# Minibinder design against a *Salvia hispanica* receptor-like kinase

The target was MDIS1-interacting receptor like kinase 2-like isoform X3, from *Salvia hispanica*.

Target sequence: MELYENKLSGSIPKEAGNMTALVNLWINDNSLSGVIPQQIGNLHHLRILCMFMNKLSGPLPPTISNMSSLGTVDISSNTITGALPSEIGSMKLGILILDHNALTGTIPSAIGNMSDMRSLLLSSNNLNGPIPSTIGNISNLRDLLLSFNKLNGPIPSTEIFHIWSI

Starting binder sequence: MERVFADDGEIIYLRDKNGNRVFYDKEEKKVYLVKNGKIAKQGSYDDPELREIFEKAKKEYKK

Structure prediction before any mutation:
């Protein structure tokens, strides 16, 4: 009997933040709903966070930036709303996958501070405004998927290893 | 959905068009196979079966 399969009656409880020894969190469940609790940010040893293919809603909690060990985040295929928090710019993520959500607002220029980023997937959201020129500061970026959004303005004159998809 | 191949030096992440995923955690030397949102198989990269599955997926996702 797996604890997470029987304990999560449709939402992620704030008490998930009490499991501070976790290194990997896999809560990929087609029925999970509600918001991602800000207490998830207490998981300071977490390296892999996977919450994809659920019905999660509301904003990304800005406290995700407190998770200093995170290398890989996949929250794709949910109903996450609101803007990308500029606080993500302080994170040292290699892989950030947020495609197929309901994100809005602009891509924050602080994204350019994420120097370890290799893959950034934001396709199939409601993002608007320009692609920030600071994205060219991410020298390790290899995959940048921005298709199926409301982005506008020029493509930054920066070195990118992946084809622009708008 | 879009195919993904990502390697950040610590973790290799693969996603196919159907949303199935393969993770390789190089630090833990552990492979995770994810189908239908669930971990279908996991274990050491030193397991020849899991290594073969991962290396095959890696070649296919690069195409």
């Amino acid at each position: 009997m797996e604890l997470y399969e029987n304990k999560l009656s449709g939402s992620i409880p704030k008490e998930a933040g009490n499991m501070t020894a976790l290194v990997n969190l896999w809560i990929n469940d087609n029925s999970l709903s509600g918001v991602i609790p800000q207490q998830i940010g207490n998981l300071h040893h977490l390296r892999i966070l996977c919450m994809f293919m659920n019905k999660l809603s509301g904003p990304l909690p800005p406290t995700i930036s407190n998770m200093s060990s995170l290398g890989t985040v996949d929250i794709s295929s949910n109903t996450i709303t609101g803007a990308l928090p500029s606080e993500i710019g302080s994170m040292k993520l290699g892989i950030l996958i947020l495609d197929h959500n309901a994100l809005t607002g602009t891509i924050p220029s602080a994204i350019g501070n994420m120097s370890d980023m290799r893959s950034l997937l934001l396709s199939s959201n409601n993002l608007n405004g320009p692609i920030p020129s600071t994205i060219g500061n991410i020298s390790n970026l290899r995959d940048l998927l921005l298709s199926f959004n409301k982005l506008n303005g020029p493509i930054p004159s920066t070195e990118i290893f992946h084809i622009w998809s708008i | 959905m879009e195919r993904v191949f990502a390697d950040d030096g610590e973790i290799i992440y693969l996603r196919d068009k159907n949303g199935n995923r393969v993770f390789y955690d190089k630090e833990e030397k552990k492979v995770y196979l994810v189908k239908n949102g669930k971990i279908a198989k996991q274990g050491s990269y030193d397991d020849p079966e899991l290594r073969e599955i991962f290396e095959k997926a890696k070649k296919e996702y690069k195409k």

All structures were computed, and each outcome reflects how a structure prediction model scored the interface, not a measurement.

## 1. E2F and R15M

The binder substitutions E2F and R15M were together predicted to be deleterious. Binder Arg15 had formed a salt bridge with target Asp99, while binder Glu2 had hydrogen-bonded to target Ser123 and rested on Leu145. Neither nonpolar replacement could keep those polar bonds, which may explain why the candidate had no reliable pose. The starting design was retained.

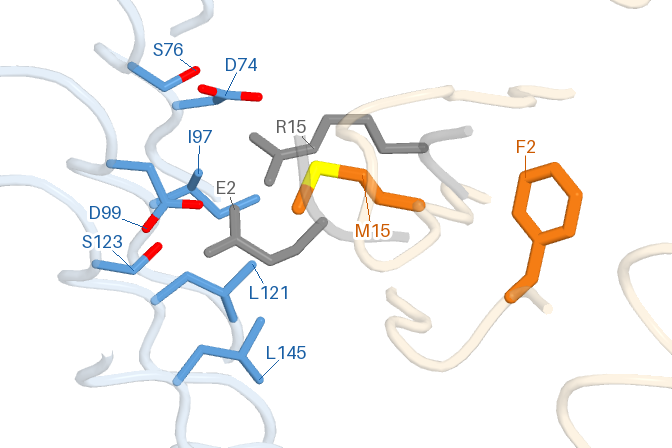
R15M and E2F near target Asp99, Ser123 and Leu145, with old side chains gray, new ones orange and target residues blue. Only one of the repeated predictions is pictured each time, with dashes for its possible hydrogen bonds; the discussion ignores those that don't recur across predictions.

## 2. V34F and I39M

Combining V34F with I39M was predicted to be beneficial. On the binder's fourth strand, Val34 had reached only target Phe52, whereas Phe34 also met Trp26 and Asn28. The larger ring plausibly covered this aromatic patch better. Binder Met39 traded the isoleucine's contact with target Trp26 for one with Tyr4, which also gained a hydrogen bond from binder Gln42. This candidate became the best design so far.

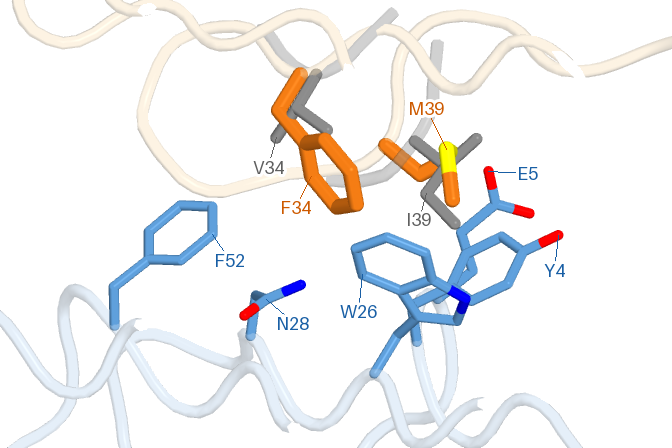
V34F and I39M beside target Tyr4, Trp26, Asn28 and Phe52.

## 3. D8E, R15F, E27D and Q42N

With D8E, R15F, E27D and Q42N, the candidate was far inferior by the score and could not be placed confidently. Binder Arg15's salt bridge to target Asp99 was again removed. Shortening binder Glu27 and Gln42 may also have put their partners out of reach: target Arg47 for the former, target Glu2 and Tyr4 for the latter.

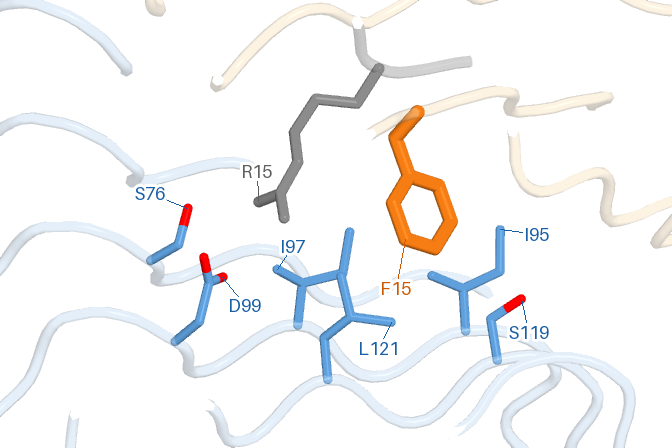
R15F with target Ser76, Ile97, Asp99 and Leu121.

## 4. M1L and R15V

M1L with R15V was predicted to be strongly deleterious, and no dependable pose emerged. Binder Met1 had only grazed the target, so the likelier cause was valine at position 15, too short and too nonpolar to pair with target Asp99.

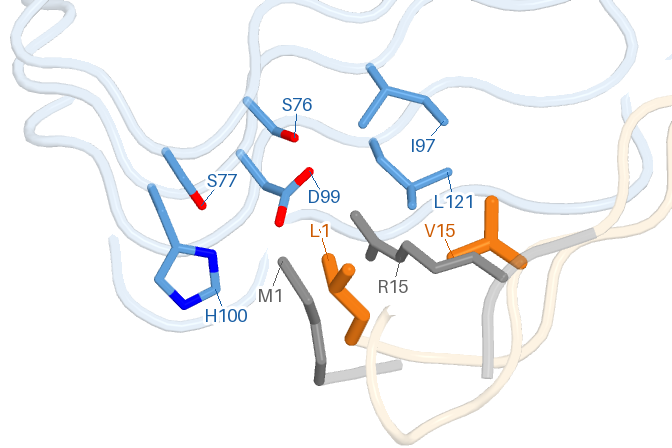
M1L and R15V near target Ser77, Asp99 and His100.

## 5. R21H and K30R

The candidate carrying R21H and K30R was inferior by the score. Binder Arg21 had packed on target Phe52, formed a salt bridge with Asp74 and hydrogen-bonded to Ser76. Histidine, shorter and mostly uncharged, kept only the packing, and binder Phe34 lost its own contact with Phe52. Binder position 30 had little contact either way. A new hydrogen bond from binder Asp8 to target Thr72 apparently did not compensate.

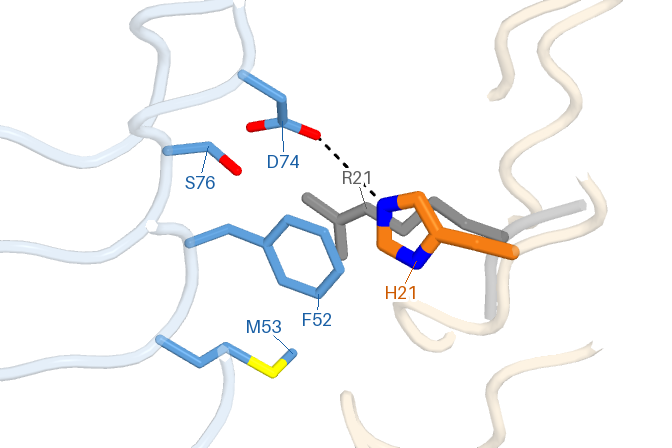
R21H beside target Phe52, Asp74 and Ser76.

## 6. Y13P and F34V

Y13P plus F34V proved far inferior by the score, leaving the pose uncertain. Binder Tyr13 had hydrogen-bonded to target Asp74 and packed on Ile97. Proline offers neither ring surface of that size nor a hydroxyl, and it tends to disrupt strands. F34V also removed the binder ring that had spanned target Trp26, Asn28 and Phe52.

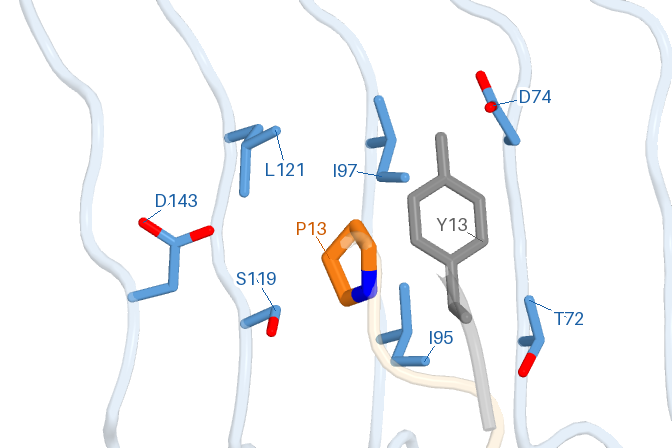
Y13P with target Asp74, Ile95 and Ile97.

## 7. F23Y and M39I

Together, F23Y and M39I were predicted to be deleterious. Binder Tyr23 kept the phenylalanine's packing on target Trp26, Cys50 and Phe52 and added a hydrogen bond to Asp74. However, binder Tyr13 lost its hold on that aspartate, suggesting that the two hydroxyls competed. Binder Ile39 still touched target Tyr4 and added packing and a backbone hydrogen bond with Glu5, so new contacts alone did not ensure a better prediction.

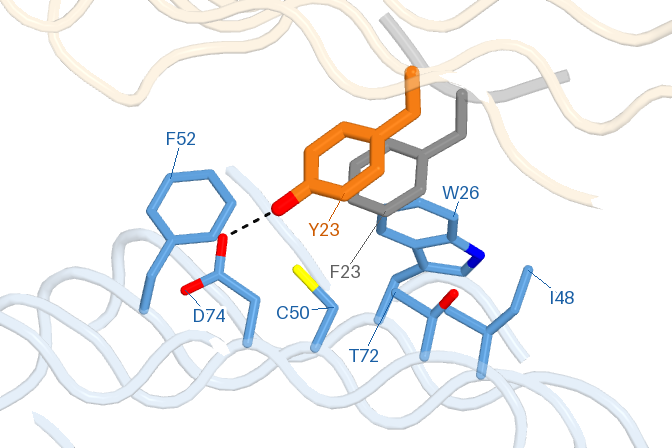
F23Y among target Trp26, Cys50, Phe52 and Asp74.

## 8. F5I, D8E, R21K and E28I

A large drop in the score followed F5I, D8E, R21K and E28I, and the binder's placement became unreliable. Binder Phe5 and Glu28 had been marginal contacts, and Asp8 had rested on target Gly94. Lysine preserved the charge at binder position 21, but it lacks the flat guanidinium group that had probably let arginine engage target Phe52, Asp74 and Ser76 at once.

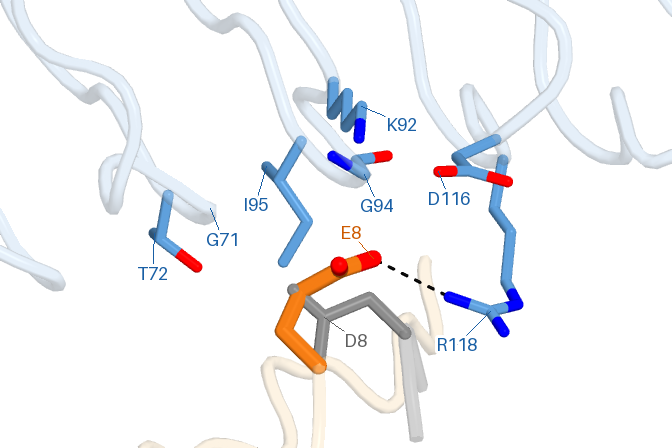
D8E near target Thr72, Gly94, Ile95 and Arg118.

## 9. F5Y, Y13H, F23L and Y32K

The set F5Y, Y13H, F23L and Y32K was predicted to be highly deleterious and gave no trustworthy pose. Binder Phe23 and Tyr32 had both leaned on target Trp26, while binder Tyr13 had linked target Asp74 and Ile97. With all three rings replaced together, no single substitution could be blamed.

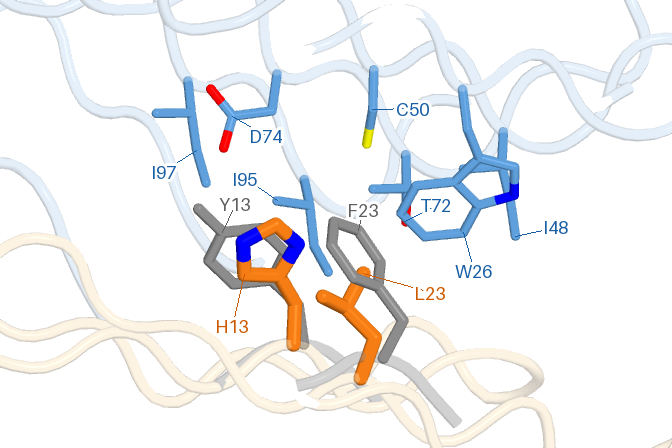
Y13H and F23L facing target Trp26, Cys50, Asp74 and Ile97.

## 10. E2M and R21I

E2M and R21I made the candidate markedly inferior by the score, with no confident placement. Methionine removed the binder's negative charge near target Asp99, which in principle should ease repulsion. Any such gain may have been outweighed at binder position 21, where isoleucine could not bond to target Asp74 or Ser76.

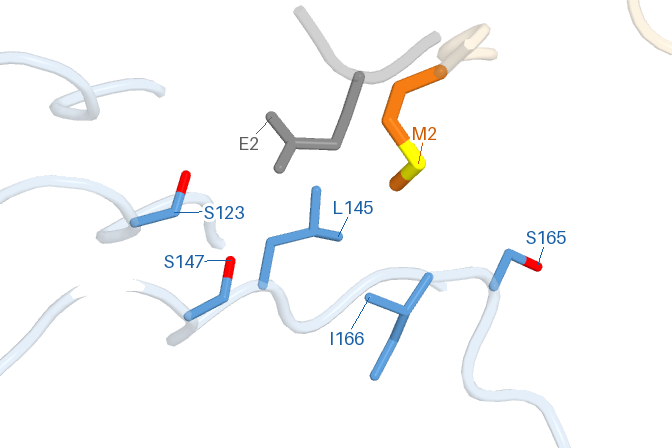
E2M, laid onto the earlier design's pose, near target Ser123, Leu145 and Ser147.

## 11. I11V and E28F

The candidate with I11V and E28F was superior by the score. Binder Val11 packed on target Ile48 as isoleucine had, and binder Asp25 now touched Ile48 too. In a binder loop, Glu28 had only brushed target Asn24, whereas Phe28 packed against Val23. This added hydrophobic contact was a plausible source of the gain, though it was not tested alone. Both substitutions were carried forward in the best design so far.

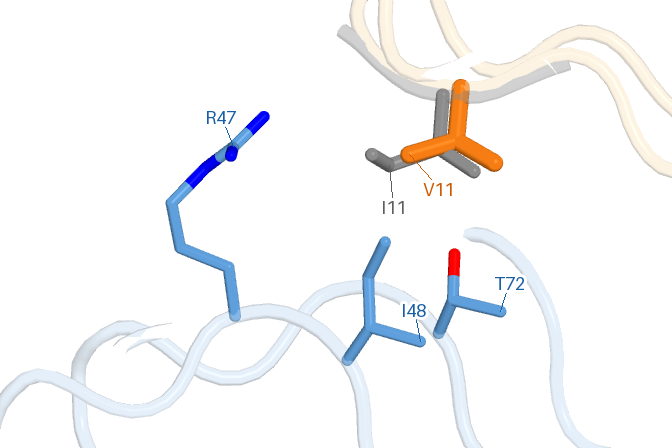
I11V next to target Arg47, Ile48 and Thr72.

## 12. D7Y and E27D

Pairing D7Y with E27D was predicted to be very deleterious. Binder position 7 bonded to target Arg118 through its backbone, so tyrosine kept that bond. Binder Asp27, one carbon shorter than glutamate, lost the salt bridge and most of the packing with target Arg47, and binder Asp25 left target Ile48. These losses may have outweighed binder Asp8's new contacts with target Gly71 and Thr72.

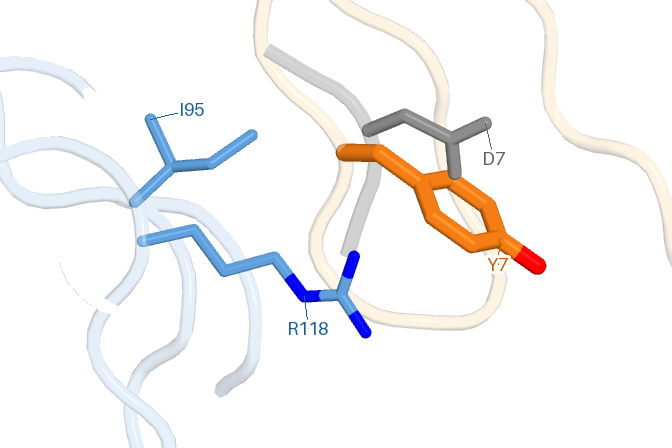
D7Y beside target Ile95 and Arg118.

## 13. R21L and G37Y

By the score, R21L with G37Y was much inferior. Binder Leu21 packed on target Trp26 and Phe52 but gave up the bonds to Asp74 and Ser76. Binder Tyr37 pressed on target Asp29, Phe52 and Met53, which glycine had scarcely reached. Elsewhere, the binder's first two residues shifted, its Val11 left target Ile48 and its Phe23 left Cys50. The extra packing seemed a poor substitute for arginine's polar bonds.

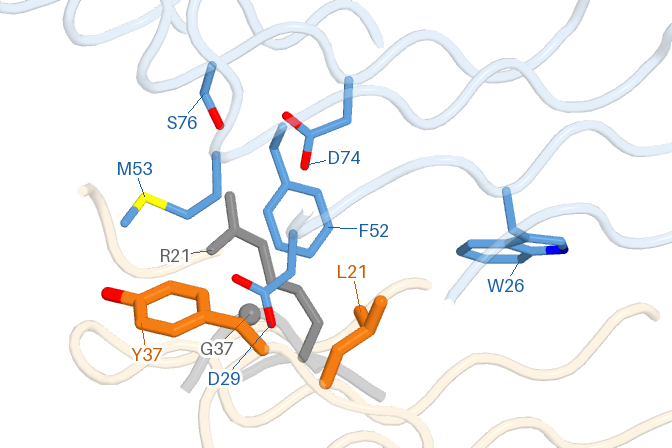
G37Y and R21L around target Asp29, Phe52, Met53 and Asp74.

## 14. Y32W, G37K, M39W and Q42K

Introducing Y32W, G37K, M39W and Q42K was predicted to be strongly deleterious. Binder Trp32 kept target Trp26 and added Tyr4, binder Lys37 met target Met53, and binder Trp39 only skimmed target Glu5. Binder Lys42 replaced hydrogen bonds to target Glu2 and Tyr4 with a salt bridge to that glutamate. Binder Asp25 and Glu27 lost packing on target Ile48 and Arg47, respectively, but the contacts did not clearly explain so large a decline.

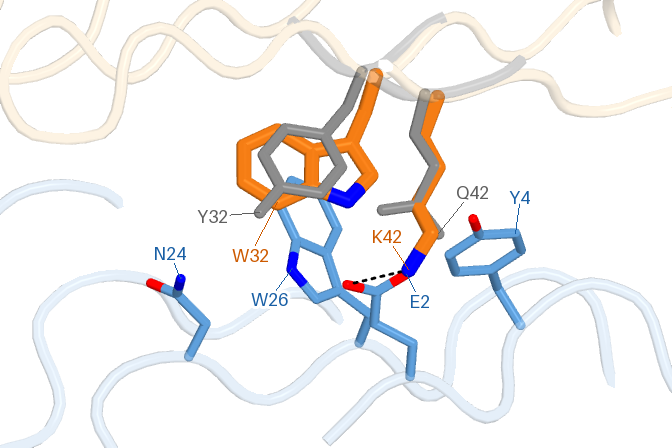
Y32W and Q42K near target Glu2, Tyr4 and Trp26.

## 15. R15H and G37I

R15H combined with G37I was far inferior by the score and yielded no reliable pose. Histidine was probably too short and too weakly charged to replace binder Arg15 at target Asp99. Isoleucine may also have strained the binder loop, since glycine permits backbone angles that branched residues resist.

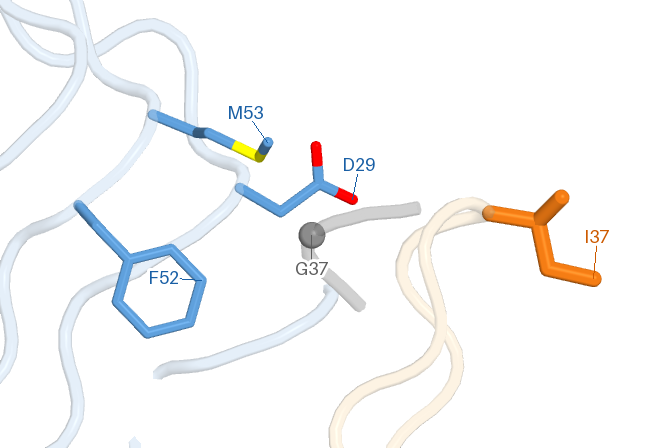
G37I, laid onto the earlier design's pose, near target Asp29, Phe52 and Met53.

## 16. D7Y, D25R, F34I and Q42H

The prediction for D7Y, D25R, F34I and Q42H was sharply deleterious, with the pose left unresolved. Binder Asp25 had formed a salt bridge with target Arg47 and a hydrogen bond with Asn24, so arginine there would be expected to bring repulsion. The candidate also gave up binder Phe34's ring and the Gln42 amide that had bonded to target Glu2 and Tyr4.

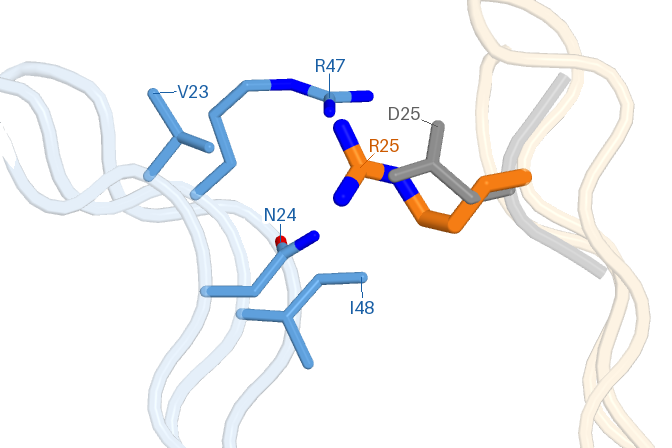
D25R, laid onto the earlier design's pose, with target Asn24, Arg47 and Ile48.

## 17. E10Q, Y13K, M39W and Q42Y

A candidate bearing E10Q, Y13K, M39W and Q42Y was inferior by a wide margin in the score and was not docked with confidence. E10Q neutralized one binder partner of target Arg47, and Q42Y displaced the amide serving target Glu2 and Tyr4. Binder Lys13 could in principle pair with target Asp74, but would probably cover Ile97 less well than tyrosine.

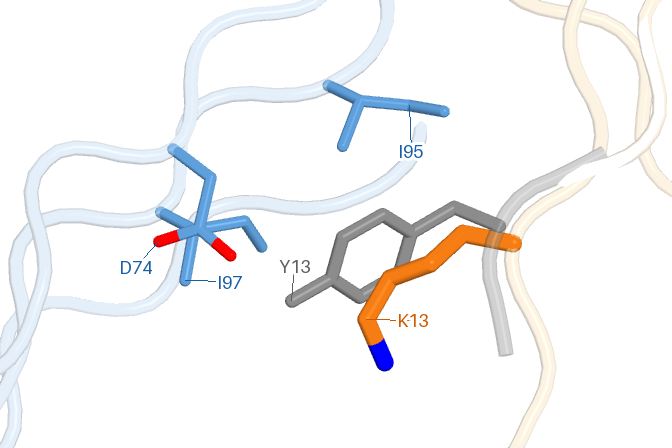
Y13K, laid onto the earlier design's pose, facing target Asp74, Ile95 and Ile97.

## 18. V11E, F23D, D25E and Y32W

V11E, F23D, D25E and Y32W were jointly predicted to be highly deleterious, and no credible pose was found. Binder Val11 had packed on target Ile48, and binder Phe23 on target Trp26, Cys50 and Phe52. Burying carboxylates against these nonpolar residues would be costly, and may have mattered more than the two conservative substitutions.

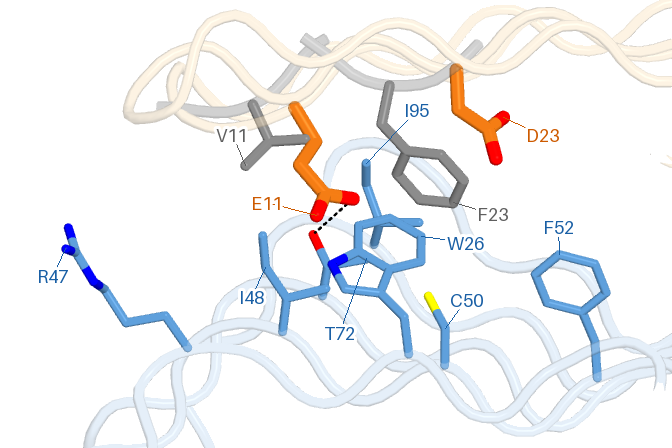
V11E and F23D opposite target Trp26, Ile48, Cys50 and Phe52.

## 19. A6L, L14I, F23I and N36D

The combination of A6L, L14I, F23I and N36D was predicted to be beneficial. On the binder's first strand, Ala6 had touched only target Ile95, while Leu6 also reached Ile97, Ser119, Leu121 and Asp143. Filling this largely hydrophobic patch was the likeliest benefit, although no candidate isolated it. Binder Ile23 retained only target Trp26, and binder positions 14 and 36 still made little or no contact.

Binder Asp8 gained packing on target Arg118, and binder Phe28 on target Arg47, while binder Glu10 lost its salt bridge to Arg47. All four substitutions were kept.

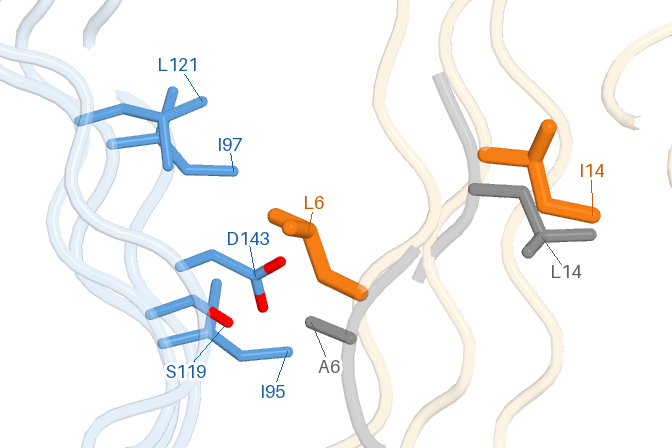
A6L and L14I with target Ile95, Ile97, Ser119, Leu121 and Asp143.

## What the predictions favored

Candidate 19 was the best overall, far superior to the start by the score and with a confidently modelled interface. It carried A6L, I11V, L14I, F23I, E28F, V34F, N36D and I39M.

Final binder sequence: MERVFLDDGEVIYIRDKNGNRVIYDKEFKKVYLFKDGKMAKQGSYDDPELREIFEKAKKEYKK

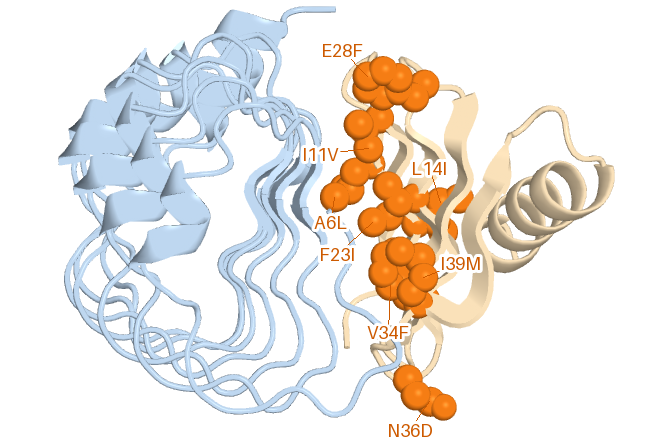
The final complex, with the target pale blue, the binder pale orange and side chains that differ from the start as orange spheres.

The predictions favored keeping three polar anchors on the binder: Arg15 for target Asp99, Arg21 for target Asp74 and Ser76, and Tyr13 for target Asp74 and Ile97. Every candidate that replaced one was inferior, although each also carried other substitutions. Near target Arg47, the favored binder residues were the acidic Asp25 and Glu27, while Glu10's salt bridge appeared dispensable.

Around these anchors, the predictions favored hydrophobic coverage. Binder Leu6 suited target Ile95, Ile97 and Leu121, binder Val11 suited target Ile48, and binder Phe28 suited target Val23 and Arg47. The target's aromatic patch of Tyr4, Trp26 and Phe52 was best covered by binder Phe34, Tyr32 and Met39, with a nonpolar residue such as isoleucine at position 23.

They argued against placing charges on the nonpolar patches, adding a rival hydroxyl at target Asp74, shortening or reversing the acids facing target Arg47, enlarging binder Gly37, and trading a polar anchor for extra packing.